Mutating a minibinder against a Bacillales oxidoreductase

The target was an NAD(P)/FAD-dependent oxidoreductase from Bacillales, possibly just one domain of it.

Target sequence: MKEDQQVFDMTIIGAGPAGMFTAFYAGMRNSSVKIIESLPQLGGQLAALYPEKYIYDVAGFPKIKALDLVNNLKEQLKLFSQTIWLGQSVQNVEKLEDGTFKLTTDQEIHYS

Starting binder sequence: RRVTLEYEEDDDDNGKSSYLLTVVLDDDDDDDDDLMTLIMVAISEVIQVLDQIPKNASIVIIFVNFQ

Predicted starting complex, target first:
Amino acid sequence: MKEDQQVFDMTIIGAGPAGMFTAFYAGMRNSSVKIIESLPQLGGQLAALYPEKYIYDVAGFPKIKALDLVNNLKEQLKLFSQTIWLGQSVQNVEKLEDGTFKLTTDQEIHYS
Amino acid sequence: RRVTLEYEEDDDDNGKSSYLLTVVLDDDDDDDDDLMTLIMVAISEVIQVLDQIPKNASIVIIFVNFQ
Repeated sequence: MKEDQQVFDMTIIGAGPAGMFTAFYAGMRNSSVKIIESLPQLGGQLAALYPEKYIYDVAGFPKIKALDLVNNLKEQLKLFSQTIWLGQSVQNVEKLEDGTFKLTTDQEIHYS
Repeated sequence: RRVTLEYEEDDDDNGKSSYLLTVVLDDDDDDDDDLMTLIMVAISEVIQVLDQIPKNASIVIIFVNFQ
């Protein structure tokens, strides 16, 4: 429960490419970040469903395999610290009177 | 191909701001060749909002249909 005592500046629900890059951006603005993802790994649907697909619509990469893109995003995350909870599905988000959020997953309660 | 960003700002009784951002990818057609383009649009919209939010605010971001 020590990890659950911390209130984070930003909690991101979803760790696909959009969530991963947003977490990286938050690190660049010096925000503390928690990520909560229902899948057992980072990369979202791209990693889960299309890891071998070639992608042609990413600036700077004429052709990149989806899993390689996900790995590049993971390397960007390593520039900062995040607390990452995989395998938890957020079922409810409630704003509390003190301006924090209460996030209820299928396993526990998180505060932001 | 639509990306929708909705957000709610609220000030609590202690003067602390909080923001709930809901980012929805409406991908109901069968053309997924531009998925990363849509994702980059969503990121750009989120970044625009984040740049306007005070650093001390509480922020929750929900990505819907990105997984």

Nothing was tested at the bench, and every structure and effect on binding described here is a model's prediction.

The binder bearing Asp11Val and Ser18Tyr was predicted to engage the target more tightly than the starting design. Position 11, in the binder's first strand, made no lasting contact as either residue. In the second strand, Ser18 had rested against the target's Phe101, and the larger tyrosine also covered Gly99 and Thr100, although binder Val60 lost touch with target Leu103. The broader coverage may have helped, but neither mutation was tested alone. This variant became the working design.

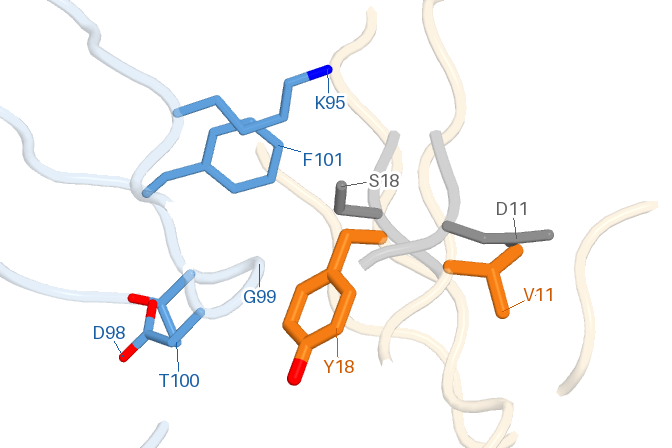
Ser18Tyr and Asp11Val are shown with target Lys95 and Asp98 through Phe101, with old side chains in gray, new ones in orange and target residues in blue. These views use one predicted model apiece and draw its polar contacts as dashes; a bond that most other predictions lack is treated as absent in the text.

Asp34His was predicted to be neutral for binding. This loop position only grazed the target's Asp57 with either side chain, so removing a negative charge there probably relieved little repulsion. The working design kept its aspartate.

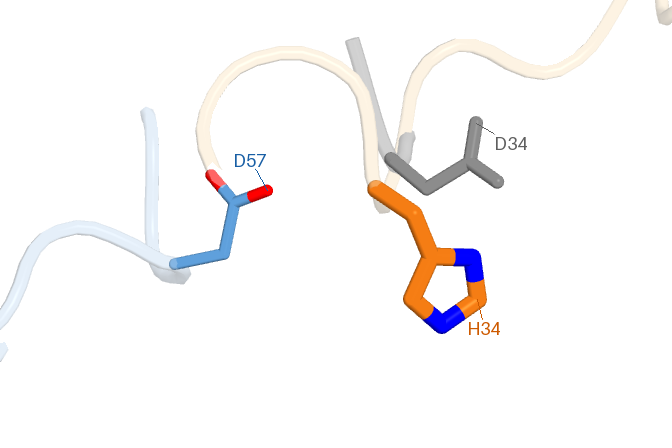
Asp34His is shown with target Asp57.

Given Asp32Ile and Leu35Phe, the model expected essentially unaltered binding. Both lay in the same binder loop. Asp32 had held no steady contact, whereas isoleucine leaned on the target's Tyr50 and Lys53. Residue 35 went from brushing target Asp57 to forming a backbone hydrogen bond with it. These additions brought no net benefit, and neither mutation was kept.

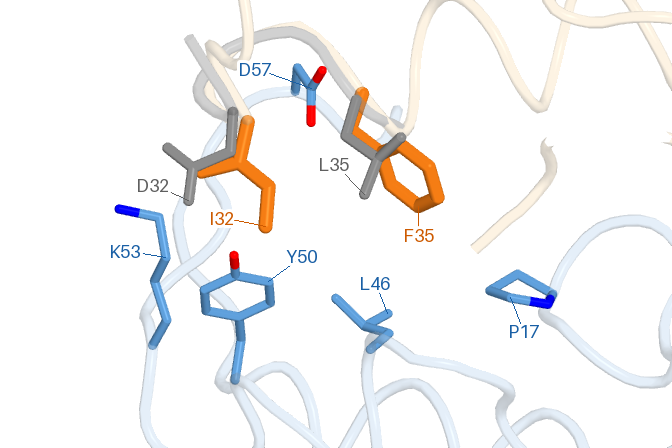
Asp32Ile and Leu35Phe are shown with target Pro17, Leu46, Tyr50, Lys53 and Asp57.

With Tyr18Arg, the binder was modelled as holding the target about as tightly as the working design did. Arginine still lay against the target's Gly99 and Phe101, reached Lys95, and hydrogen-bonded to the backbone of Leu96 and Thr100. Target Lys95 gained a salt bridge to binder Glu8 but lost its packing with binder Asp10. A long polar side chain could apparently stand in for the ring, and tyrosine stayed.

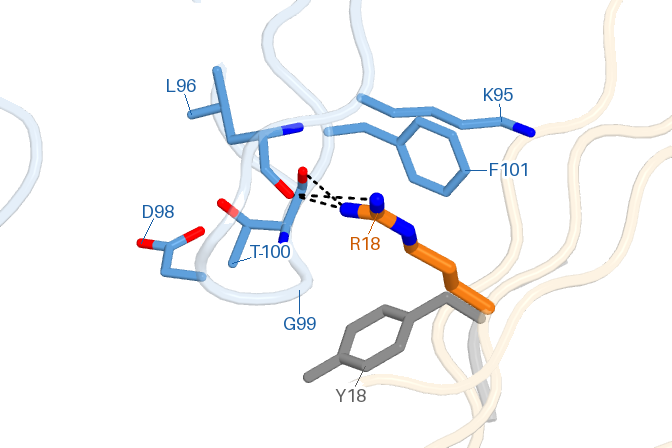
Tyr18Arg is shown with target Lys95, Leu96 and Asp98 through Phe101.

Applied together, Met36Tyr and Asp51Met in the binder's helix were computed to be neutral. Met36 had nestled among the target's Pro17, Ile55, Asp57, Val58 and Leu69. The stiffer tyrosine retained Val58 and Leu69 and made a backbone hydrogen bond to Asp57, but left Pro17 and Ile55. Methionine at 51 gave up the aspartate's hydrogen bond to target Tyr25 and only skimmed that residue and Arg29. The contacts do not explain why these losses cost so little. The pair was set aside.

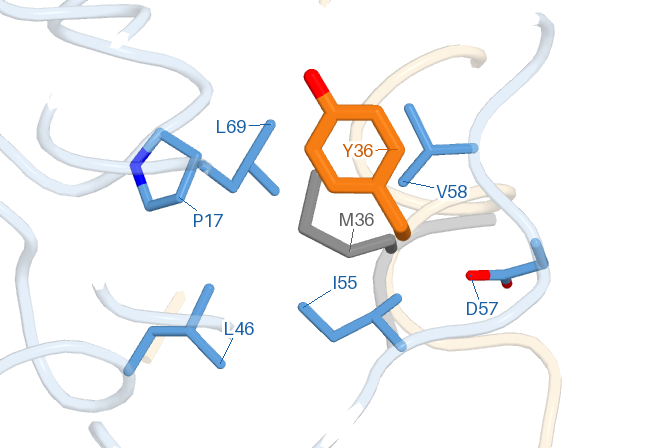
Met36Tyr is shown with target Pro17, Leu46, Ile55, Asp57, Val58 and Leu69.

For Tyr19Ile with Ala57Met, the expected binding was unchanged. Binder position 19, in the second strand, hardly reached the target's Phe101 before or after, and loop position 57 remained just as marginal to target Asp9. Both seemed too peripheral for these side chains to matter, and neither change was adopted.

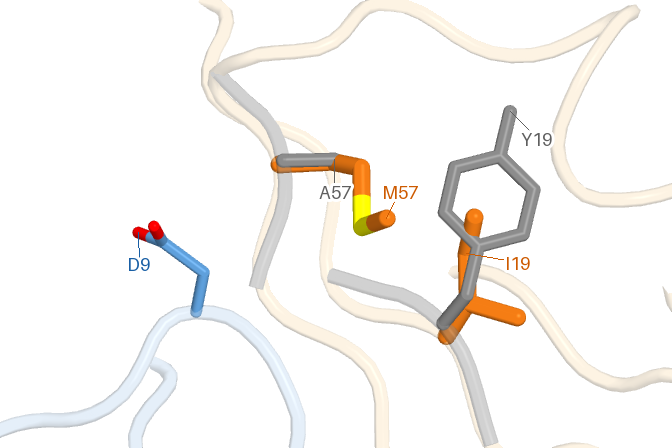
Tyr19Ile and Ala57Met are shown with target Asp9.

The variant carrying Phe63Asp and Gln67Asn was predicted to bind far less tightly than the working design. From the binder's third strand, Phe63 had pressed its ring against the target's Ile12, Ala18, Gly19 and Thr22. Aspartate preserved the main-chain pairing with target Ile13 and hydrogen-bonded to the backbone of Gly19, but the ring's packing was gone. At the binder's tail, the shorter Asn67 no longer reached target Gln45. Binder Met36, Thr37 and Phe66 also lost contacts with target Pro17, Asp57 and Ala18, respectively. Putting a charge in place of a ring on a largely nonpolar patch was the likely cause, though this variant could not separate the two mutations. Both were discarded.

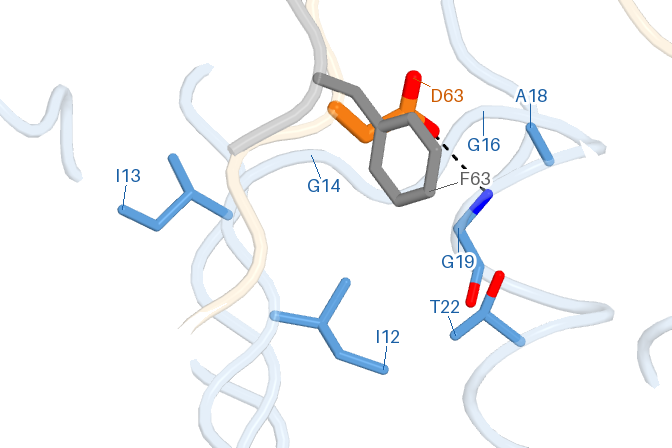
Phe63Asp is shown with target Ile12, Ile13, Ala18, Gly19 and Thr22.

The combination of Lys55Trp and Ala57His, in the loop after the binder's helix, was computed to be detrimental. Lys55 had made only glancing contact with the target's Arg29, while tryptophan spread across Met10, Tyr25, Ala26, Arg29 and Ser31. Histidine, like alanine, scarcely met target Asp9. Farther away, binder Leu35 picked up target Tyr50 and binder Met36 lost target Pro17. Accommodating the bulky indole may have shifted the helix, but the contacts give no clear explanation. The working design stood.

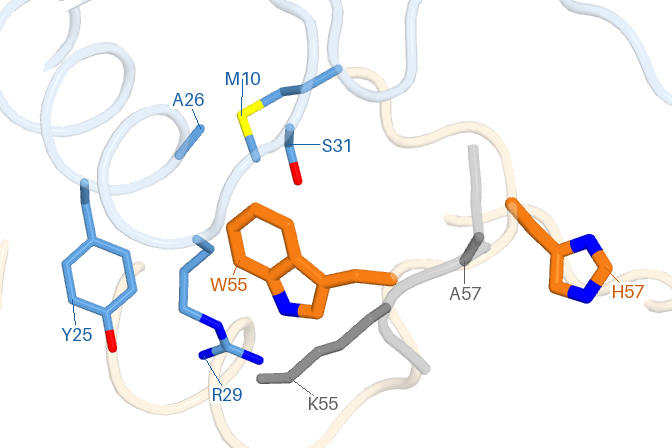
Lys55Trp and Ala57His are shown with target Met10, Tyr25, Ala26, Arg29 and Ser31.

Given Phe63Val and Phe66His, the model expected diminished binding. Valine kept the backbone pairing with the target's Ile13 but did not reproduce the ring's packing against Ile12, Ala18, Gly19 and Thr22. In the binder's tail, histidine lost the contact that Phe66 had made with target Ala18, and binder Met36 again left target Pro17. New contacts from binder Asp32 to target Lys53 and from binder Asn65 to target Gln45 did not compensate. Position 63 seemed to need size as well as hydrophobicity, although His66 may have shared the blame. Neither mutation was carried forward.

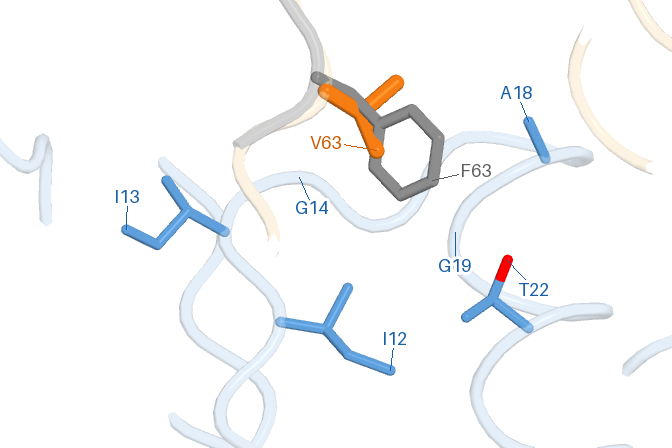
Phe63Val is shown with target Ile12, Ile13, Ala18, Gly19 and Thr22.

The binder bearing Ile39Ala was predicted to engage the target more tightly than the working design. In the helix, Ile39 had sat against the target's Pro17 and Ala18, whereas alanine only brushed Ala18. Binder Phe66 also lost target Ala18, but binder Leu35 now met target Lys53, and binder Gln67 formed a main-chain hydrogen bond with target Gln45. Trimming the branched side chain may have let the neighboring loop and tail settle more favorably, and alanine also suits a helix well. This became the working design.

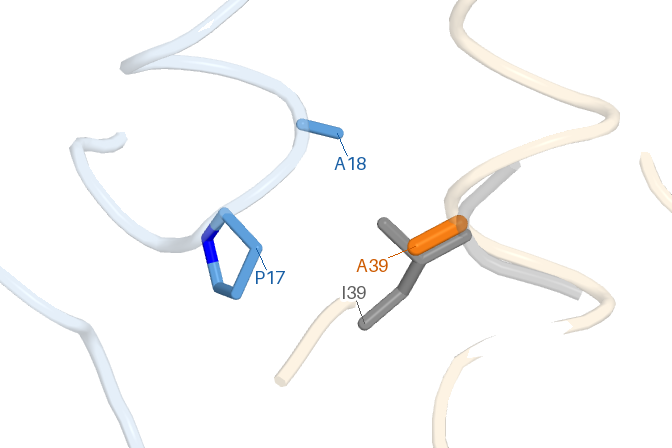
Ile39Ala is shown with target Pro17 and Ala18.

Asp10Glu together with Met40Gln was predicted to be neutral. In the binder's first strand, glutamate preserved the aspartate's packing and salt bridge with target Lys95. In the helix, glutamine stayed against target Val58, as methionine had, and added a hydrogen bond to the backbone of Asp57. Binder Leu20 and Ile62 also reached target Val93. Each replacement largely did its predecessor's job, and neither was retained.

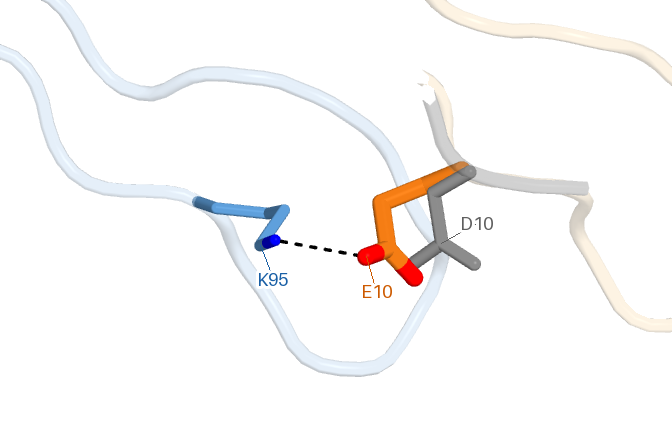
Asp10Glu is shown with target Lys95.

With Asp32Glu, the expected binding was about the same. In the working design, this loop aspartate now formed a salt bridge with the target's Lys53, and the longer glutamate did likewise. The bridge between binder Asp51 and target Arg29 disappeared without evident cost. Aspartate remained at 32.

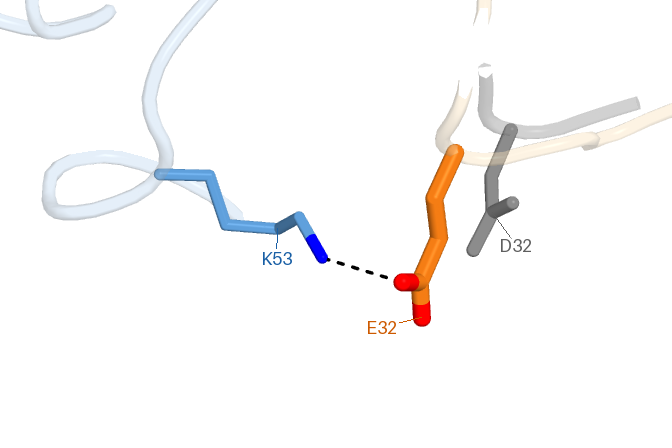
Asp32Glu is shown with target Lys53.

The binder with Phe63Gly was modelled as binding far less tightly than the working design. Backbone pairing with the target's Ile13 survived, but the packing that position 63 had supplied to Ile12, Ala18, Gly19 and Thr22 vanished, and binder Gln67 let go of target Gln45. Binder Ile61, Ile62 and Phe66 found target Ile12, Val93 and Gly14, respectively, without making up the loss. Because this mutation came alone, it showed how much the prediction depended on Phe63, probably through the ring's packing and perhaps also because glycine loosens a strand. Phenylalanine stayed.

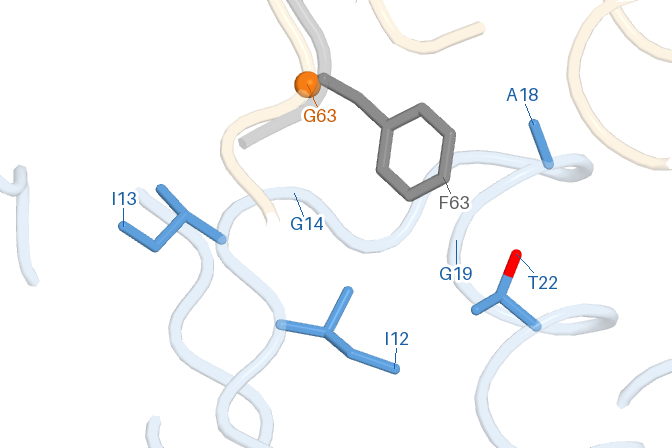
Phe63Gly is shown with target Ile12, Ile13, Ala18, Gly19 and Thr22.

Applied to the working design, Glu8Asp and Tyr18Thr were computed to be neutral. Binder Glu8 had made no persistent contact, while aspartate formed a salt bridge with the target's Lys95. Threonine exchanged the tyrosine's packing on target Gly99 and Phe101 for a hydrogen bond to the Gly99 backbone, and binder Asp12 and Asp13 met target Gly99 and Asp98. Binder Asp10 lost its packing with target Lys95, and the bridge from binder Asp51 to target Arg29 lapsed. The new contacts may have offset the missing ring. Neither mutation was taken up.

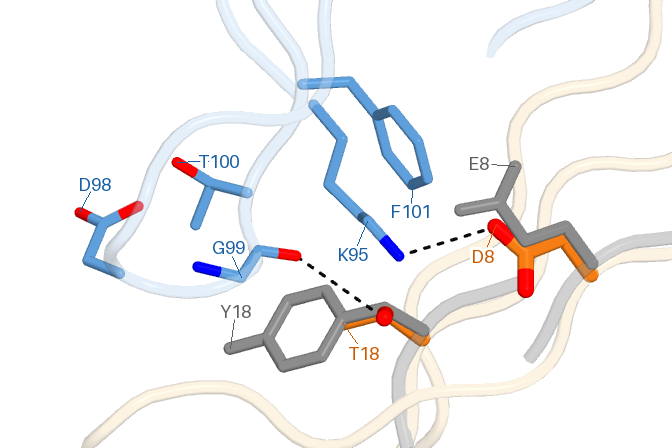
Tyr18Thr and Glu8Asp are shown with target Lys95 and Asp98 through Phe101.

Given Val24Thr, the model expected no real change in binding. This position in the binder's second strand had no regular contact with the target as either residue, and the two side chains are similar in shape. Binder Asp51 again lost its bridge to target Arg29 with no apparent penalty. Valine was kept.

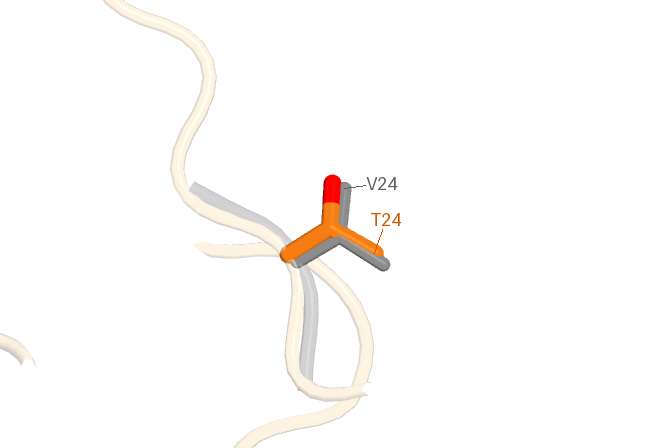
Val24Thr is shown with no target residue near enough to draw.

The variant combining Asp10Glu and Asp32Glu was predicted to bind about as tightly as the working design. Both glutamates maintained the aspartates' salt bridges, to target Lys95 and Lys53 respectively, and Glu10 also touched target Gly99. Binder Leu20 gained target Val93, while binder Asp51 lost its bridge to target Arg29. The flexible lysines seemed to accommodate either length of acid, and the working design was left as it was.

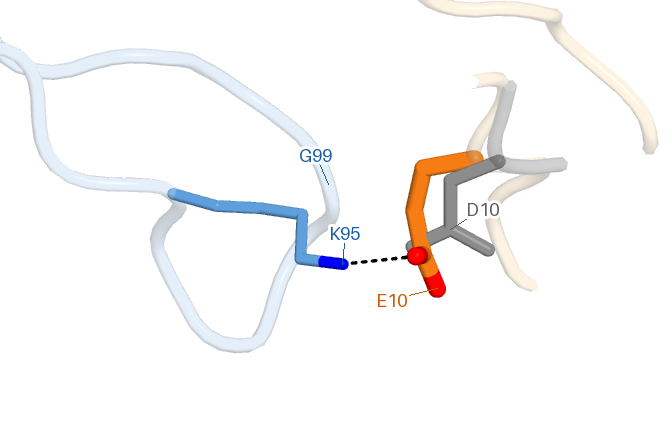
Asp10Glu is shown with target Lys95 and Gly99.

The best design overall carried Asp11Val, Ser18Tyr and Ile39Ala. It was predicted to bind better than the starting design, and its interface was modelled with confidence.

Final binder sequence: RRVTLEYEEDVDDNGKSYYLLTVVLDDDDDDDDDLMTLAMVAISEVIQVLDQIPKNASIVIIFVNFQ

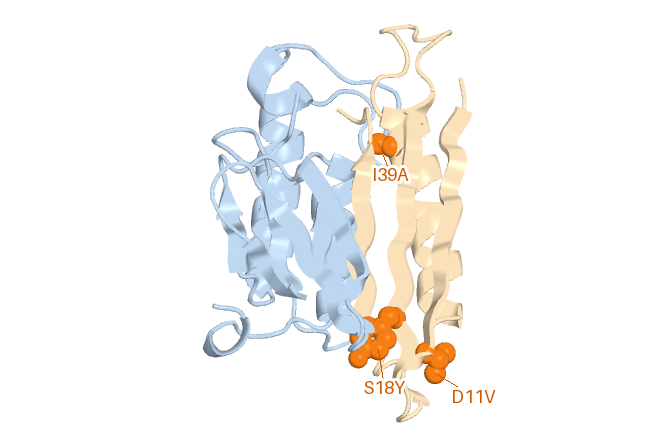
The final complex is shown with the target in pale blue, the binder in pale orange and the side chains that differ from the start as orange spheres.

For this target, the predictions favor a binder whose third strand pairs through Ile59, Ile61 and Phe63 with the backbone of the target's Asp9, Thr11 and Ile13. The clearest side-chain preference is for phenylalanine at 63, covering target Ile12, Ala18, Gly19 and Thr22. Every variant with a smaller or charged residue there fared worse, even with the backbone pairing intact.

Along the binder's helix, the favored design sets Met36 against target Pro17, Ile55, Val58 and Leu69, with Thr37 hydrogen-bonding to target Asp57. Binder Ile43, Ile47 and Leu50 provide a nonpolar face for target Ala18, Phe21, Tyr25 and Met10, though these three positions were never varied. At binder position 39, facing target Pro17 and Ala18, the predictions prefer a small alanine to isoleucine.

The edges appear more forgiving. Tyrosine at binder position 18 suits target Gly99 and Phe101, but arginine did about as well, as did threonine alongside Glu8Asp. Either acid serves at binder positions 10 and 32, opposite target Lys95 and Lys53, and the salt bridge from binder Asp51 to target Arg29 seems dispensable. The predictions argue against shrinking or charging position 63, against pairing tryptophan at 55 with histidine at 57, and against adding bulk simply to touch more of the target.